Designing a nanobody against a helical backbone metal receptor

The target is the helical backbone metal receptor from Enterobacterales.

Target sequence: MKSFLNIAPHRSIWLAFSFLLYGFLYSFLYGFSAPLYAAASRVISLAPSTTELAYAAGLGDQLIAVSAYSDYPEAAKNLEQVADWQGINVERIIALKPDLILAWRGGNPQRPLEQLAALGIPIFYSDVKKVEDVAAELERLADYSPSPD

Starting nanobody, numbered sequentially along the chain: QVQLVESGGGLVQAGDSLRVSCAGSGFFLFFFPLGWFRQAPGKEREFVASIIGRSYTKYADSVRGRFTISRDNAESMMYLQMNSLKPEDTAVYYCAAGSGWPKKVGDPEDYDYWGQGTQVTVSS

Predicted complex (target, then binder):
């Protein structure tokens, strides 16, 4: 009776657990990176500070327009300018069809930003006062990047 | 908690150079438009220089070509390098930071944070 029951069903169970574990890990990795965040593809930055943040967060390739004085990194100098100290060019911004706007909370005029928000354009408000704020905003902005740097 | 602190003022002779510095305490200067103003005894505070971003600079006509504004964002510092100093450059020099875009370059009402000032005296 002893020798005929020495089948090793544990190996089959082990292989099944391995496949389930790989399937769980695979779903966790892909599910974790995709559905919570809509990657931005047409980003407009309304201040020099938000331009630098965008590049640091890996959104540099998605920038289609920036503010005046966006002089860092060097690549930002070649982008169309849609904001300066006189205001925000709302008509041009709408025509560019952005899917994300980066605004400087204390520096950009509030009424044009409210107008853009009312059209359903997502606005990221930057309000950096301390060095700790920079890291927190970079993490939030990186969630919009299609390729995390 | 938020402070700007000037340093580097002093007594110099006409033709000398001097660098004044501005340190940000309690906040990170990287994101702020910055400026230097000065006030001679009995006169109104006047614009000297401003910097927006890393390199967009403006100067008062009286100092253009002699003064250079710069910033070091990593150190949270702003500088004013003053060359070829003249007796008429004698003043208290103030650093200033704006929480928004200046509506007019050189308007002190566009700046929300000010230092206590550093005295620069240029003797003939």
């Amino acid at each position: 009776m002893k020798s005929f029951l020495n089948i090793a069903p544990h190996r089959s169970i082990w292989l099944a657990f391995s496949f389930l574990l790989y399937g769980f890990l695979y779903s966790f990795l892909y599910g974790f990176s995709a559905p919570l965040y809509a990657a931005a593809s047409r980003v407009i930055s309304l201040a020099p500070s938000t331009t630098e943040l965008a590049y640091a967060a890996g959104l540099g390739d998605q920038l289609i327009a920036v503010s005046a004085y966006s002089d860092y990194p060097e690549a930002a100098k070649n982008l169309e300018q849609v904001a300066d100290w006189q205001g925000i060019n709302v008509e041009r911004i709408i025509a560019l069809k952005p899917d994300l706007i980066l605004a400087w909370r204390g520096g950009n005029p509030q009424r044009p930003l409210e107008q853009l928000a009312a059209l359903g354009i997502p606005i990221f408000y930057s309000d950096v006062k301390k060095v700790e704020d920079v890291a927190a905003e970079l993490e939030r902005l990186a969630d919009y990047s299609p390729s995390p740097d | 908690q938020v402070q700007l602190v000037e340093s580097g003022g002093g007594l110099v002779q006409a033709g000398d150079s001097l660098r004044v510095s501005c340190a940000g305490s309690g906040f990170f200067l990287f994101f702020f438009p910055l400026g230097w103003f000065r006030q001679a005894p009995g006169k109104e505070r006047e614009f000297v220089a401003s910097i927006i971003g890393r390199s967009y600079t403006k100067y008062a006509d009286s100092v253009r070509g002699r003064f250079t504004i710069s910033r070091d964002n990593a150190e949270s510092m702003m500088y004013l390098q003053m060359n070829s100093l003249k007796p008429e450059d004698t003043a208290v020099y103030y650093c200033a930071a704006g929480s928004g875009w200046p509506k007019k370059v050189g308007d002190p009402e566009d700046y929300d944070y000010w230092g206590q000032g550093t005295q620069v005296t240029v003797s003939s």

All structures and binding effects described here are predicted by computation rather than measured in a laboratory.

What happens when Y56R replaces an aromatic ring in the nanobody's CDR2 with a positive charge? The candidate scores below the starting design, which remains the current lead. Neither can be placed reliably on the target, so contacts cannot explain the difference.

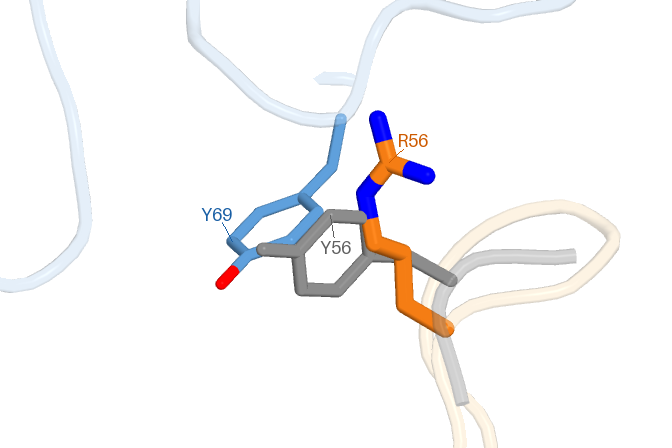
Y56R is shown near target Y69, with the old side chain gray, the new one orange and the target residue blue. These views use one predicted model apiece and draw its polar contacts as dashes; only those that persist from model to model count as bonds in the text.

Does CDR2 fare differently with S55G/Y56L? This pair is predicted to diminish binding and is dropped. It removes the serine side chain and trades tyrosine for an aliphatic residue, but the binding position remains uncertain.

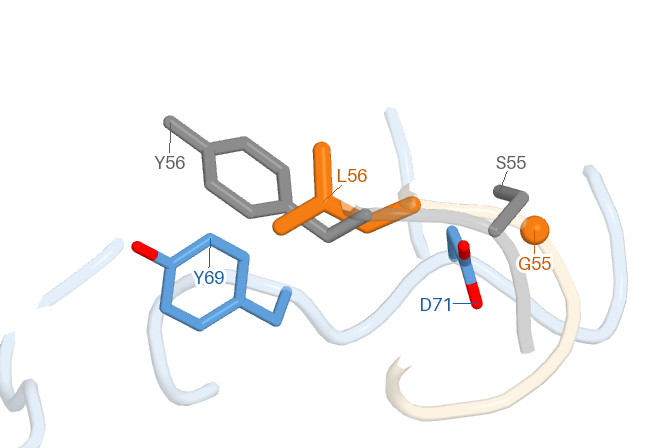
S55G/Y56L is shown with target Y69 and D71.

What about a bulky ring in CDR3, through S99Y? The swap is predicted to be neutral and is not kept. With either serine or tyrosine here, the nanobody has no dependable placement.

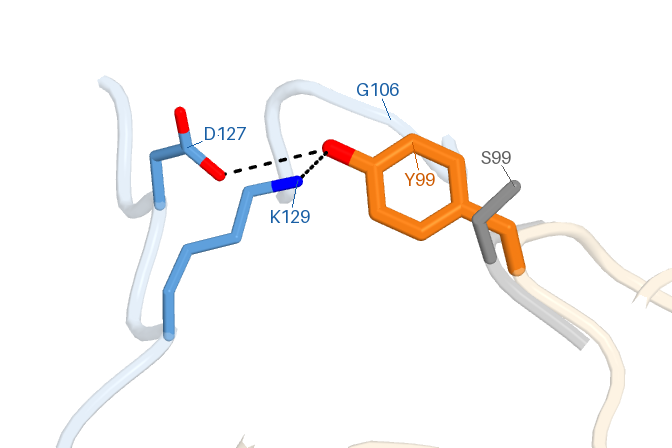
S99Y is shown with target G106, D127 and K129.

How does S55D/S99T do, adding a negative charge to CDR2 and a branched side chain to CDR3? It scores below the current lead and is set aside. There is still no trustworthy interface to inspect, and neither swap can be blamed alone.

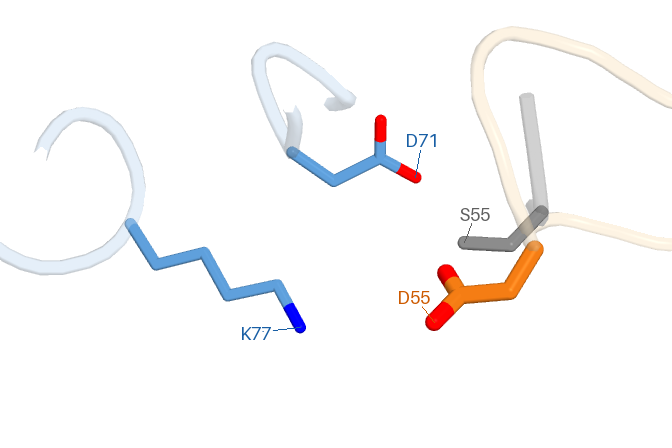
S55D is shown with target D71 and K77.

Turning to CDR1, what does F31I do? The candidate scores about level with the current lead. The isoleucine does have a modelled position, against target S49 and V128, where the phenylalanine could not be placed. Those contacts bring no predicted advantage, so the starting design stays.

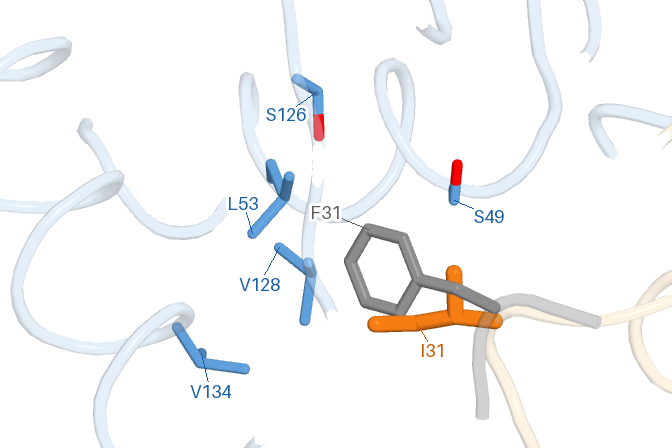
F31I is shown with target residues including S49 and V128.

What if CDR2 takes S55V alone? The swap is predicted to be deleterious and is discarded. Valine replaces a hydroxyl with a branched hydrocarbon, so lost polarity may matter, though there is no reliable complex to support that inference.

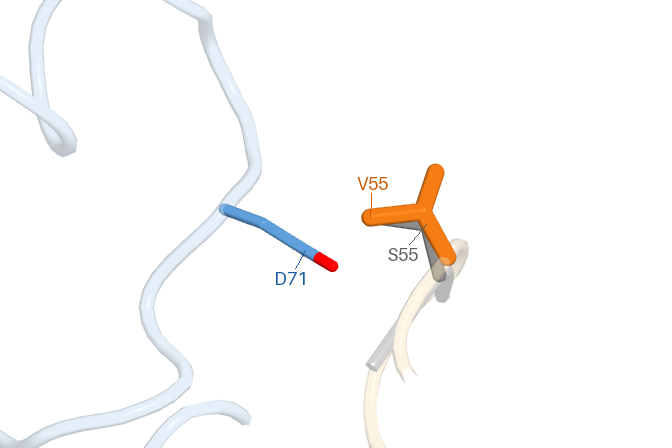
S55V is shown with target D71.

How does F32W/G100N fare, enlarging residues in both CDR1 and CDR3? Predicted binding is essentially unchanged, and the current lead stands. The new tryptophan only grazes target W104, while the asparagine brushes target W104, G106 and G107. Such glancing contacts may contribute too little to matter.

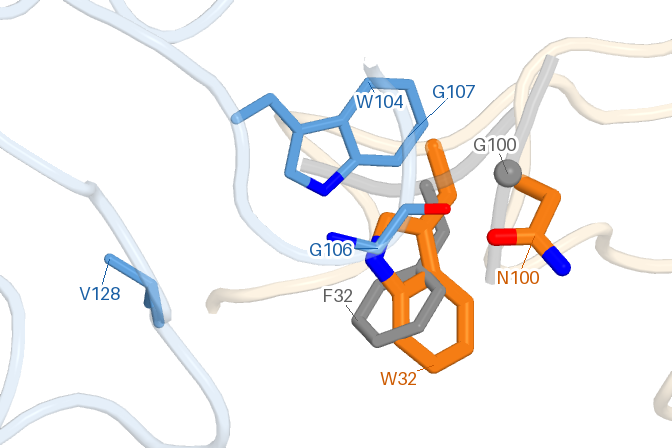
F32W/G100N is shown with target W104, G106, G107 and V128.

What comes of giving a CDR2 glycine a hydrophobic side chain with G53L? The candidate scores below the current lead, so glycine stays. Neither version settles into a credible binding position, leaving the cause open.

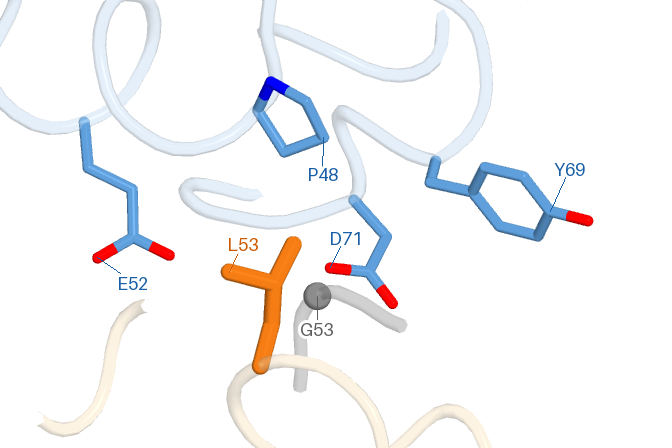
G53L is shown with target P48, E52, Y69 and D71.

What does F31N/W101F do, with a polar residue in CDR1 and a smaller ring in CDR3? The modelled interaction gets much stronger, and this candidate becomes the current lead. Where the starting design has no defined interface, binder N31 now hydrogen-bonds to target S49 and rests against target W104. Binder F101 nestles among target P48, S67, Y69, A83, D84 and W85. That ring-rich patch plausibly suits phenylalanine, while an amide suits the target's serine, but the swaps arrive together and their contributions cannot be separated.

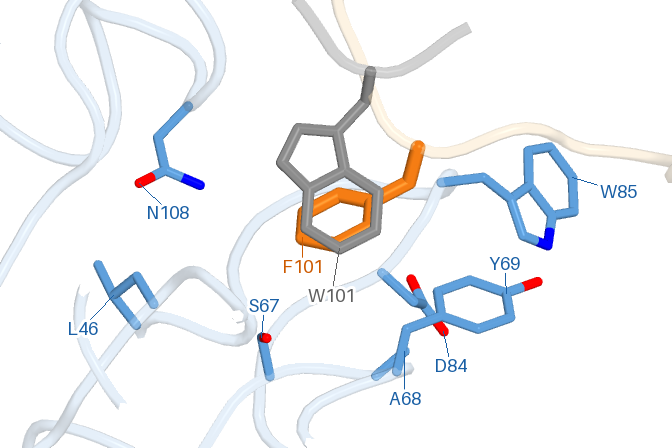
W101F is shown with target residues including S67, Y69, D84 and W85.

Next door in CDR1, what is the effect of F30L? It is predicted to boost binding and is carried forward. Phenylalanine touches target S49, whereas leucine reaches target E52 as well. Binder L29 and F101 also gain contact with target W104, suggesting that the smaller side chain lets the loops sit more snugly.

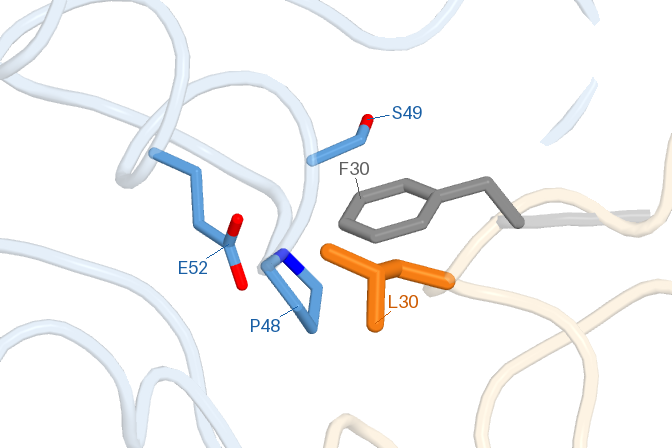
F30L is shown with target P48, S49 and E52.

How does CDR3 respond to another aromatic residue, through K103Y? The modelled interaction gets weaker, so lysine stays. Lysine lies against target W85, while tyrosine instead meets target P48, Y69 and W104. Binder F101 gains a backbone-to-backbone hydrogen bond with target G107 but loses target W85, which binder P102 now touches. Binder L29 also parts from target W104, and binder R54 loses its packing against target E52. The rearrangement appears to cost more than it returns.

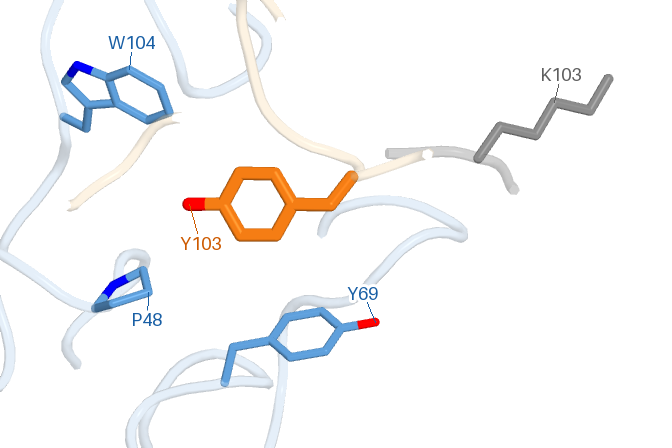
K103Y is shown with target P48, Y69 and W104, with the old binder overlaid on the new pose.

Back in CDR2, what does G53S bring? The swap is predicted to be beneficial and joins the current lead. Glycine only skims target Y69 and D71. Serine sits against target P48 and Y69 and hydrogen-bonds to the Y69 backbone and to D71. A small hydroxyl seems well matched to these polar partners, which also fits leucine's poorer result, although that swap is made in a different background.

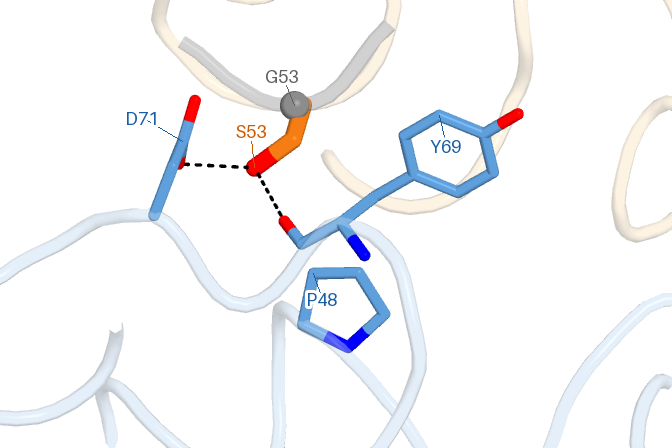
G53S is shown with target P48, Y69 and D71.

What happens when L29F/S53G/G100P/E109G alters all three loops? The candidate scores far below the current lead and is dropped. Binder position 29 loses target W104 and V128, position 53 gives up its hydrogen bonds, and binder F27 leaves target V128, K130 and V131. New contacts, including binder P100 against target W104 and binder F28 against target V128, apparently fail to compensate. Binder position 109 has no lasting contact either way. Undoing the serine probably contributes, given its effect alone, but need not explain the whole fall.

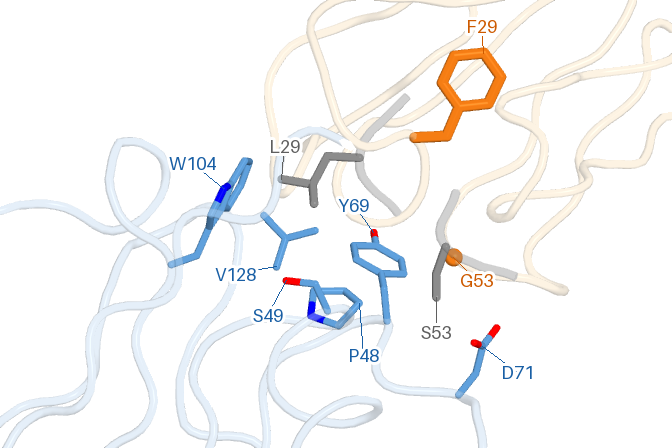
L29F/S53G is shown with target residues including Y69, D71, W104 and V128.

And how does F32Y/S55T/K104N/G106S fare, again across all three loops? It scores above the current lead and replaces it. Binder T55 keeps serine's hydrogen bonds to target D71 and adds packing against it; unlike the valine tried earlier, threonine branches while retaining a hydroxyl. Binder Y32 leans on target W104 as phenylalanine does, and binder positions 104 and 106 make no persistent contact before or after. Elsewhere, binder N31 gains target P48 and binder F101 gains target A47, while binder L30 and N31 lose packing against target S49, and binder S53 against target P48. No single swap can take the credit.

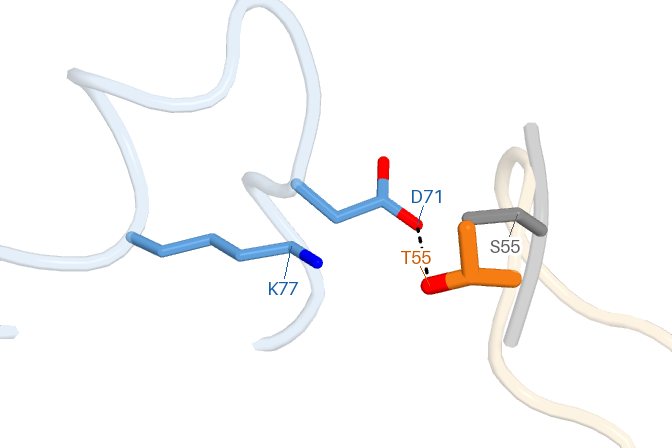
S55T is shown with target D71 and K77.

What does a hydrophobic residue do in CDR3, with S99I? It is predicted to diminish binding and is not kept. Serine scarcely reaches target W104, and isoleucine only brushes target W104, G106 and G107. Binder N31 and S53 regain packing against target S49 and P48, respectively, but binder L29 loses target V128 and binder F101 loses target A47. The cost may therefore be indirect.

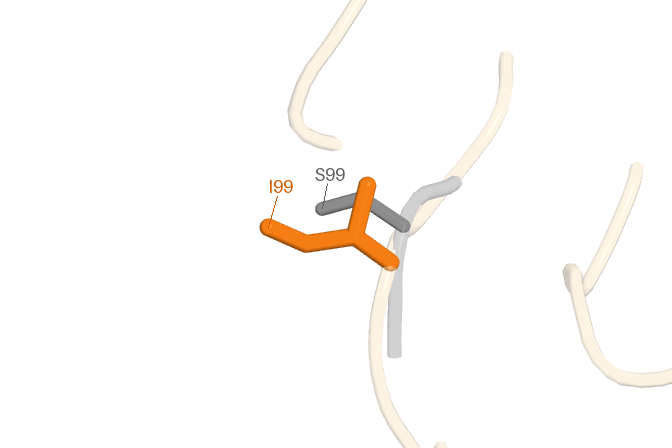
S99I is shown with no target residue near enough to draw.

What follows from L30F/S53E/Y56G/S99F? The modelled interaction gets far weaker, and the current lead stands. The nanobody can no longer be placed reliably. In the current lead, binder L30 touches target E52, binder S53 and Y56 engage target Y69 and D71, and binder S99 grazes target W104. Glutamate could repel D71, and glycine removes a contacting ring, but these are inferences about a combined change.

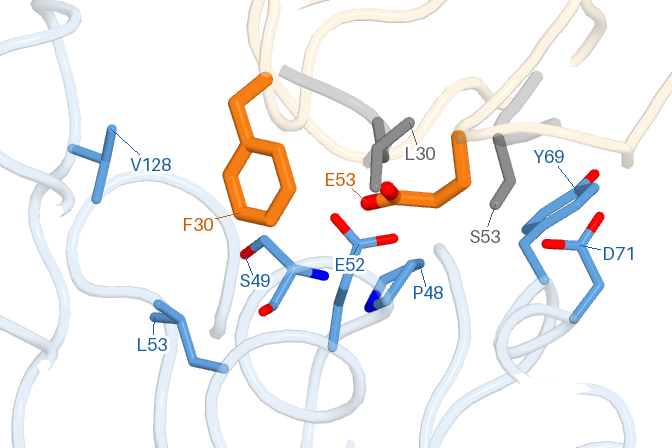
L30F/S53E is shown with target residues including S49, E52, Y69 and D71.

The best design overall carries F30L/F31N/F32Y/G53S/S55T/W101F/K104N/G106S. It scores far above the start and has a confidently predicted interface.

Final sequence: QVQLVESGGGLVQAGDSLRVSCAGSGFFLLNYPLGWFRQAPGKEREFVASIISRTYTKYADSVRGRFTISRDNAESMMYLQMNSLKPEDTAVYYCAAGSGFPKNVSDPEDYDYWGQGTQVTVSS

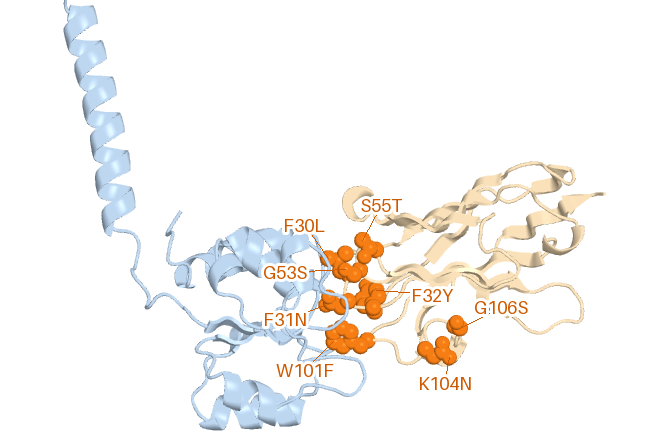
The whole final complex shows the target in pale blue, the binder in pale orange and the side chains that differ from the start as orange spheres.

What, then, does this target want? In CDR3, the predictions favor phenylalanine at binder position 101, among target P48, Y69, W85 and W104, with binder K103 alongside target W85. In CDR1, they favor leucine at 30 against target E52 and asparagine at 31 hydrogen-bonding to target S49, although the evidence for N31 and F101 is joint. Hydrophobic binder F27 and L29 cover target V128, and an aromatic ring at 32 meets target W104.

In CDR2, the predictions favor small hydroxyl-bearing residues that hydrogen-bond to target D71: serine at 53 and, less certainly, threonine at 55. Around them, binder I52 and Y56 rest on target Y69, and binder R54 forms a salt bridge with target E52. The predictions argue against tyrosine at binder position 103, isoleucine at 99, hydrocarbon side chains at 53 or 55, and combinations that remove S53 while putting phenylalanine at 29 or 30.